# Tuning a minibinder against ECs1072

The target is an ECs1072 family phage-associated protein from Escherichia: MSGNIYTLYKSHCENVGKYRGIEISGVVSSVEISKVESRATLLTLLDLVLHEHRKKFGTPYNQLNGKKALVHLILMKHHWMPKQINEMKFDELLLSIQDELTLDKISVTARLSRLEITNSSL

The starting design is a 66-residue minibinder: SMSLYEQALQLARKAKKAGMSDVMIQFLVLGFLHQYVKEMKKKGKEPKTDEELDRIVKQVMAEIRQ

The site is mostly helical. The binder's second helix lays M24, F27, L28 and L30 across a patch that includes target I5, Y6, Y9 and L103. Its third helix brings D50, L53 and D54 to a stretch containing target V108, T109, R111 and L112.

All structures and binding changes here are computed, with nothing measured in the lab. Each round mutates the best binder so far, called the parent, and is judged against it.

## Round 1: Q26->T

The Q26->T variant is predicted to bind about as tightly as the parent. On helix 2, glutamine rests against target L103 and hydrogen bonds to target R111. The shorter threonine keeps the packing but loses the bond, which suggests that this bond adds little. The parent stays.

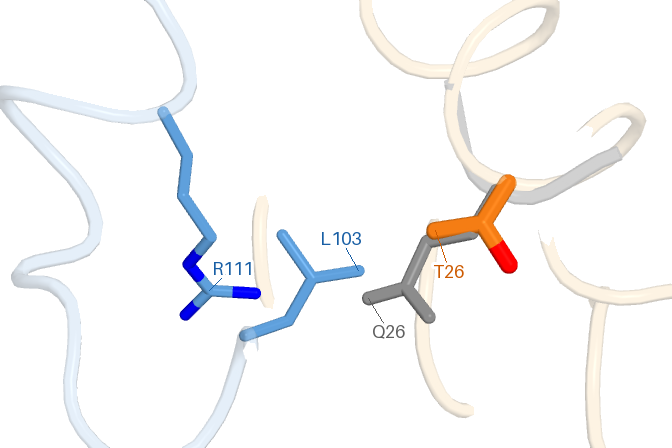
Q26->T beside target L103 and R111, with the old side chain gray, the new one orange and target residues blue. These views use one predicted model apiece and draw its polar contacts as dashes; the text goes by what most predictions agree on, which may be fewer bonds.

## Round 2: Q26->K + L33->I

Modelled binding moves downward after Q26->K + L33->I. The variant cannot be placed reliably, so its contacts are unknown. Lysine may be repelled by target R111, the glutamine's former partner. But L33, which grazes target L112 from the same helix, changes too, so the cause is uncertain. Neither mutation is kept.

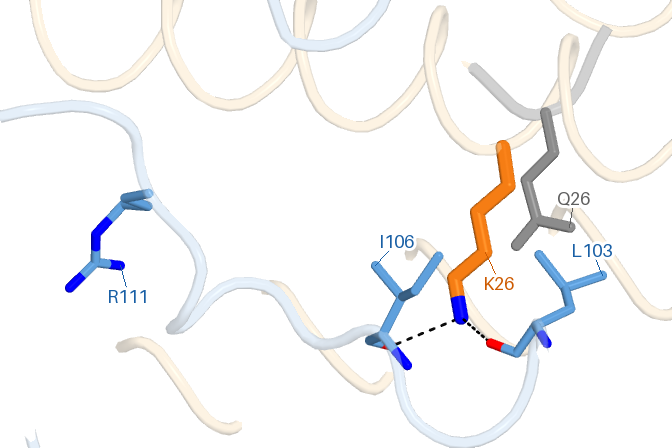
Q26->K with target L103, I106 and R111.

## Round 3: F27->L

F27->L gives a far worse predicted binder. The parent's phenylalanine reaches from helix 2 in among target I5, Y6, Y9, T41, T44, L45 and L103. With leucine, no dependable arrangement emerges. Leucine is also hydrophobic, but probably lacks the bulk and flat face to fill this space. F27 stays.

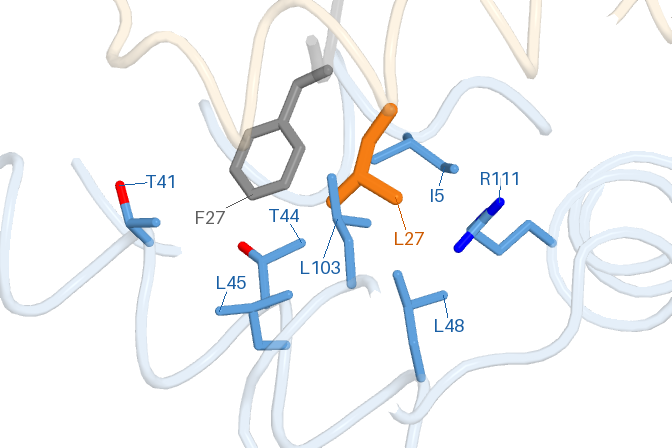
F27->L among target I5, T41, T44, L45 and L103.

## Round 4: E46->K + V57->F

Relative to the parent, E46->K + V57->F is predicted to favor complex formation. The contacts do not explain why. Loop position 46 has no lasting contact with the target before or after, and position 57 on helix 3 only brushes target R111 either way. Binder D50 even loses its packing against target V108. Both mutations enter the new parent.

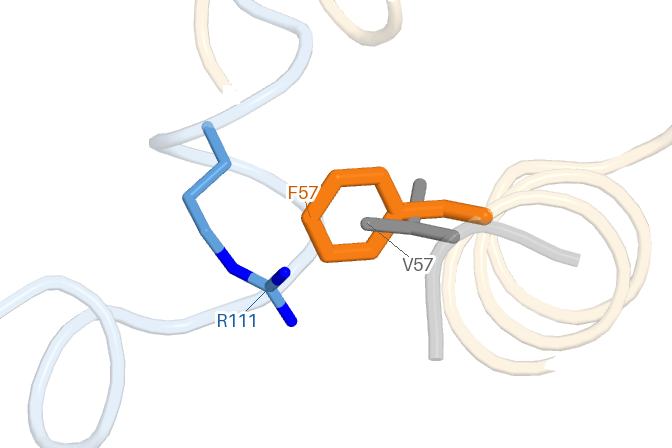
V57->F near target R111.

## Round 5: L53->I + D54->P

The L53->I + D54->P variant is expected to bind far less tightly than the parent. Before the change, L53 leans on target L112, while D54 meets target V108 and forms a salt bridge with target R111. Afterward, the binder's placement is uncertain. Proline removes the charge and probably distorts helix 3, though isoleucine's different branching may also matter. The pair is dropped.

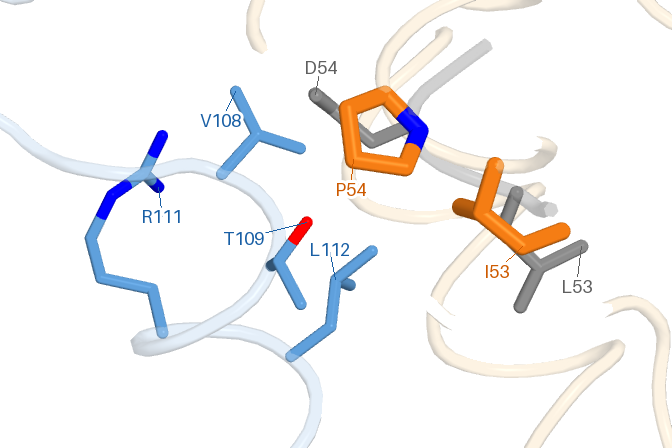
L53->I + D54->P facing target V108, T109, R111 and L112.

## Round 6: Q35->D + D54->E

After Q35->D + D54->E, computed binding stays about level. Glutamate preserves both the contact with target V108 and the salt bridge to target R111, as one acid replacing another often can. On helix 2, position 35 trades a glancing contact with target S2 for a hydrogen bond to target N4. Elsewhere, binder M20 gains target Y6 and binder M24 loses target E37. With no clear net gain, the parent stands.

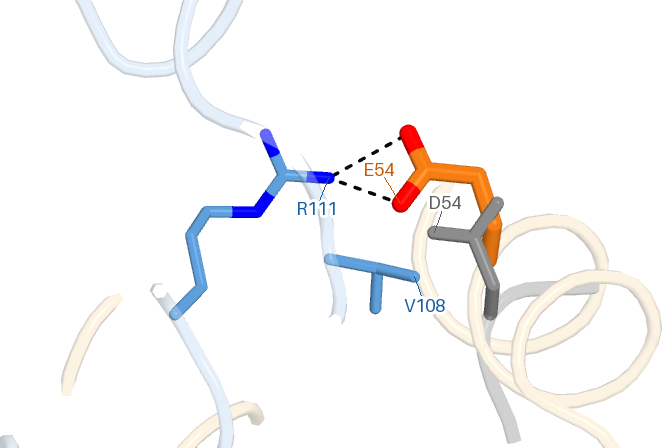
D54->E beside target V108 and R111.

## Round 7: D54->G

D54->G makes a worse binder in the prediction. Glycine gives up the packing with target V108 and the bridge to target R111, leaving only a faint touch on target T109. The binder shifts, and its M24 and F27 lose target E37 and L45, respectively. This lone mutation suggests that the acid helps hold the binder in place, although glycine's flexibility could also weaken the helix. D54 stays.

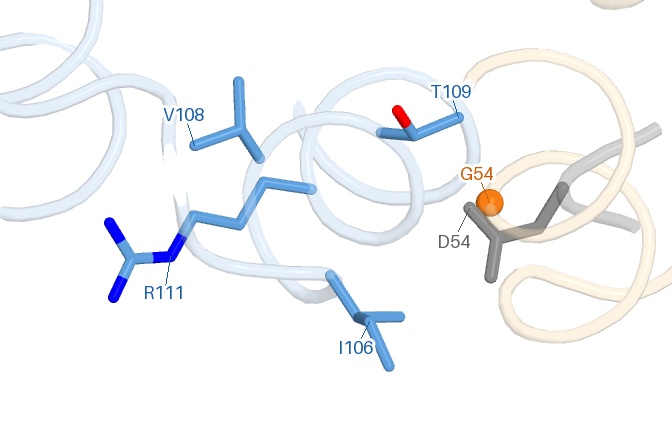
D54->G with target I106, V108, T109 and R111.

## Round 8: H34->D

In the model, H34->D seems to leave complex formation largely unaffected. On helix 2, histidine lies against target N4 and R114, whereas aspartate lies against target N4 and L112. The ring appears dispensable, and the new acid forms no salt bridge with the nearby arginine. The parent is unchanged.

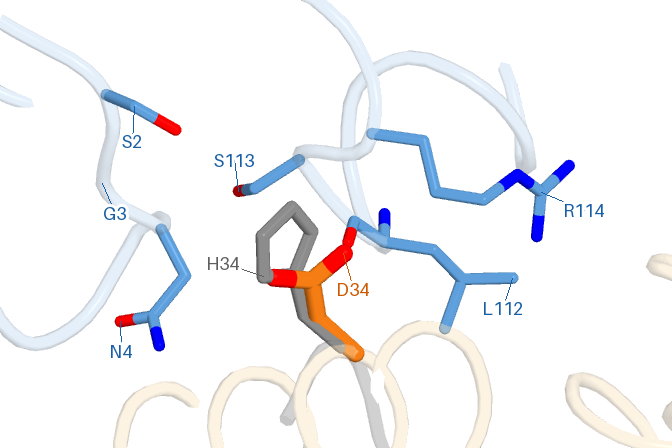
H34->D near target N4, L112, S113 and R114.

## Round 9: Q26->E + F57->W

The Q26->E + F57->W variant is predicted to bind less tightly than the parent. Position 26 touches target L103 as either residue, and tryptophan now reaches that leucine too, where F57 only skimmed target R111. These contacts do not account for the decline. An acid beside a hydrophobic residue could be costly, as could the bulkier ring. Neither is carried forward.

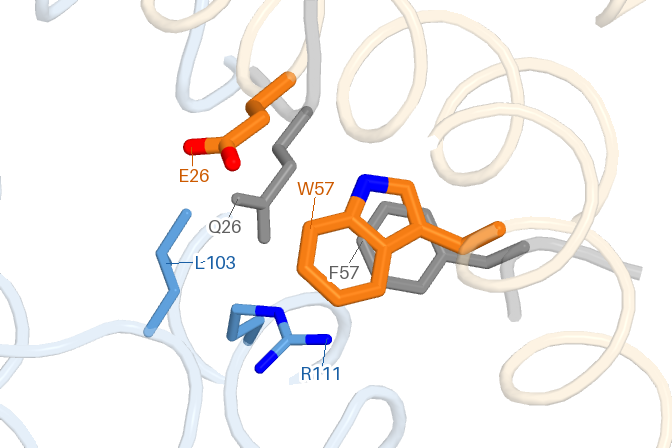
Q26->E + F57->W around target L103 and R111.

## Round 10: M24->Y + K38->E

Modelled binding moves upward with M24->Y + K38->E. Both sit on helix 2. Methionine touches target Y9 and E37, while tyrosine settles against target Y6 and Y9 and hydrogen bonds to the former. Position 38 goes from a lysine that hardly reaches target S2 to a glutamate that forms a salt bridge with target R114.

Other contacts adjust. Binder S21 gains a hydrogen bond to target E37, binder V23 moves from target T41 to Y9, and binder D50 regains target V108. Binder Q26 and F27 lose target L103 and L45, respectively. Aromatic packing and charge pairing are both plausible causes of the gain, and the two mutations go forward together.

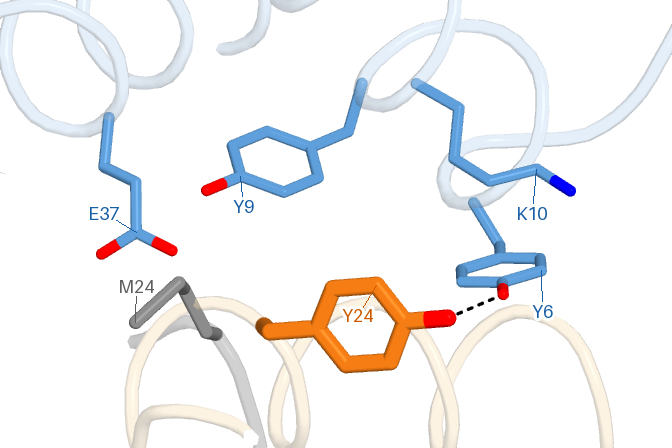
M24->Y among target Y6, Y9, K10 and E37.

## Round 11: L30->T + D54->S

L30->T + D54->S yields a much worse predicted binder. In the parent, L30 on helix 2 sits against target I5 and L103, and D54 pairs with target R111. The variant has no trustworthy docked position. Small polar replacements probably weaken the hydrophobic patch and remove the salt bridge at once. Both are discarded.

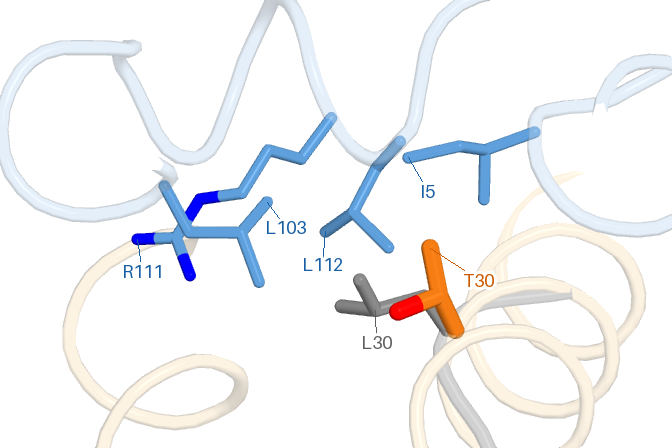
L30->T laid onto the parent's pose, with target I5, L103, R111 and L112.

## Round 12: F27->Y

Relative to the parent, F27->Y is predicted to disfavor complex formation. The ring still meets target I5, Y6, Y9 and T44 but loses target T41, while binder Q26 regains target L103. Tyrosine adds only a hydroxyl, which may be hard to fit or bury here. Taken with round 3, this suggests a preference for a large, nonpolar ring. F27 remains.

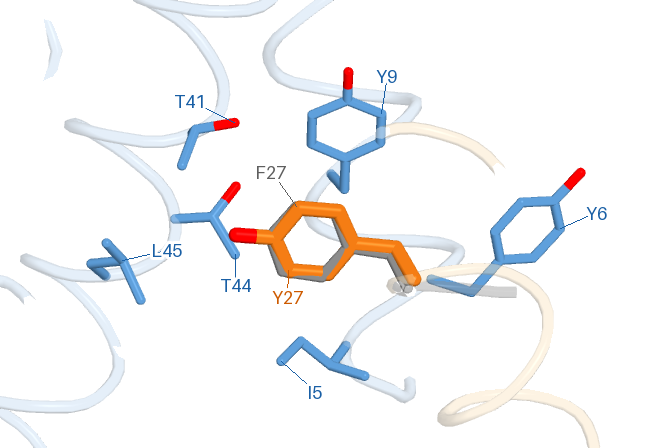
F27->Y among target I5, Y6, Y9, T41, T44 and L45.

## Round 13: L28->V + G31->Q

The L28->V + G31->Q variant is expected to bind much less tightly than the parent. On helix 2, L28 rests on target Y6, and G31 lies just within reach of target N4, I5 and Y6. The mutated binder cannot be positioned with confidence. Glutamine may crowd a gap suited to glycine, and valine may fall short of the target's tyrosine. The parent stays.

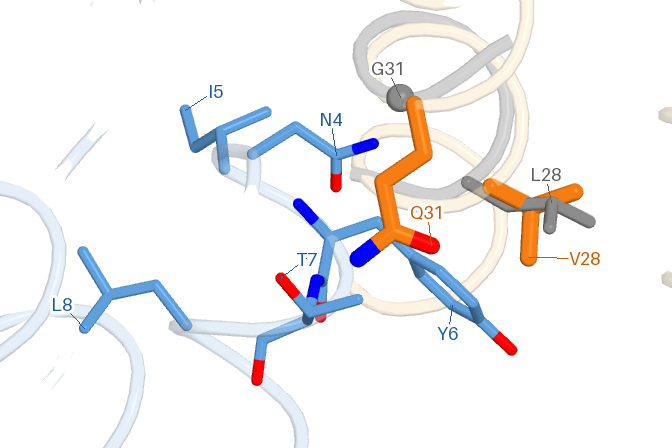
L28->V + G31->Q laid onto the parent's pose, beside target N4 through L8.

## Round 14: H34->A

Computed binding rises after H34->A. In this parent, histidine contacts target N4, L112 and R114 and hydrogen bonds to the backbone of target L112. Alanine keeps only the packing against target N4 and L112, but binder G31 gains a backbone hydrogen bond to target N4. A small, helix-friendly residue may let helix 2 seat better, without the charge that aspartate brought in round 8. A34 joins the parent.

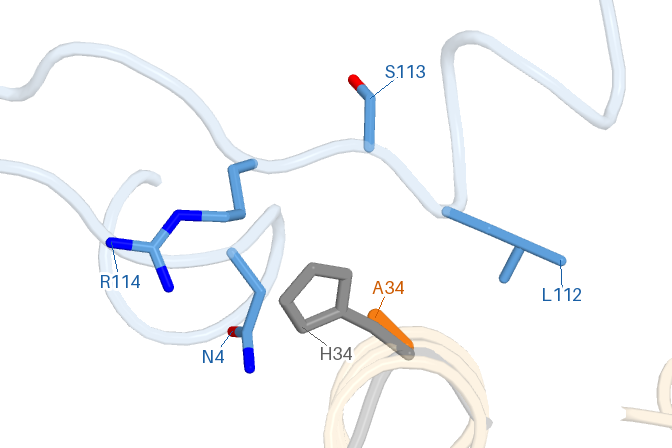
H34->A beside target N4, L112, S113 and R114.

## Round 15: D54->N + F57->P

For D54->N + F57->P, the prediction is a far worse binder. Asparagine still touches target V108, but its link to target R111 becomes a hydrogen bond instead of a salt bridge. F57 by now rests against target L103, a contact that proline lacks and binder L30 also loses. Proline may disrupt helix 3, though its effect cannot be separated from the lost charge. Neither is kept.

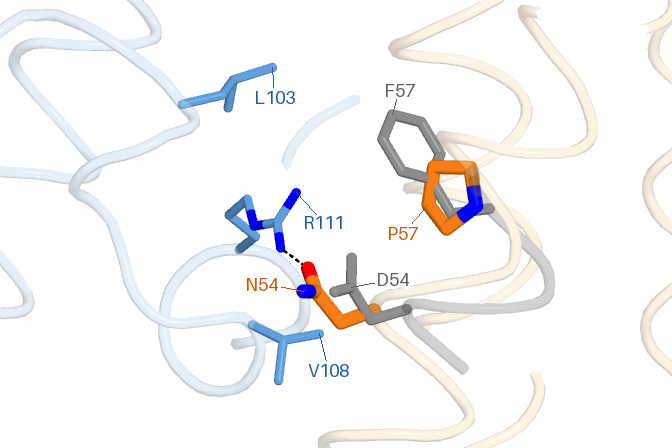
D54->N + F57->P with target L103, V108 and R111.

## Round 16: V23->I + D54->M

In the model, V23->I + D54->M strongly disfavors complex formation. On helix 2, isoleucine keeps valine's contact with target Y9, which binder Y24 now touches as well. Methionine retains target V108 but cannot form the salt bridge to target R111. That loss is the likelier cause, though isoleucine is not tested alone. The parent stands.

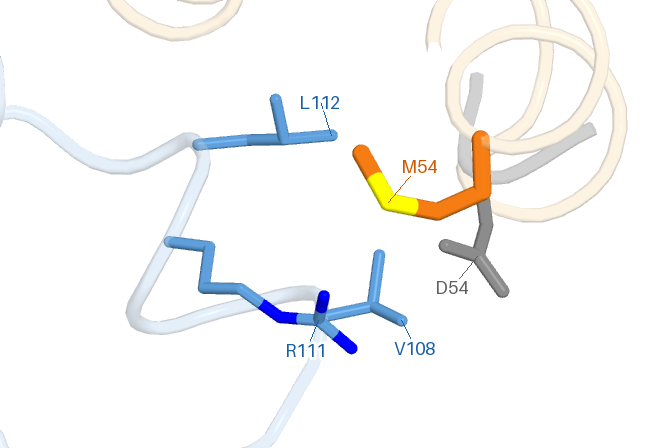
D54->M beside target V108, R111 and L112.

## The resulting design

The best design comes from round 14 and carries M24->Y + H34->A + K38->E + E46->K + V57->F. It is predicted to bind far better than the start, with a confidently modelled interface.

Its sequence is: SMSLYEQALQLARKAKKAGMSDVYIQFLVLGFLAQYVEEMKKKGKKPKTDEELDRIFKQVMAEIRQ

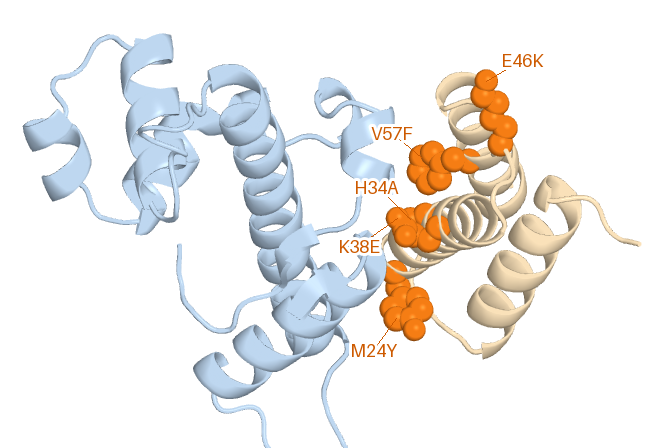
The whole final complex, with the target pale blue, the binder pale orange and side chains that differ from the start as orange spheres.

## What this target wants

The predictions favor a hydrophobic center on binder helix 2, with phenylalanine at 27 nestled among target I5, Y6, Y9, T41 and T44. Leucine and tyrosine both do worse there. Alanine is favored at 34, next to target N4 and L112. Paired mutations also support, less directly, tyrosine at 24, leucines at 28 and 30, and glycine at 31. From helix 3, L53 and F57 cover target L112 and L103.

Around that center, the favored design sets acids against the target's arginines: glutamate at binder 38 for target R114, and aspartate at binder 54 for target R111, where glutamate also appears tolerated. Every variant lacking an acid at 54 has weaker predicted binding, although only glycine is tested alone.

The predictions argue for keeping that acid and the ring at 27, and, more tentatively, for avoiding proline in helix 3, a charge at 26 and bulk at 31.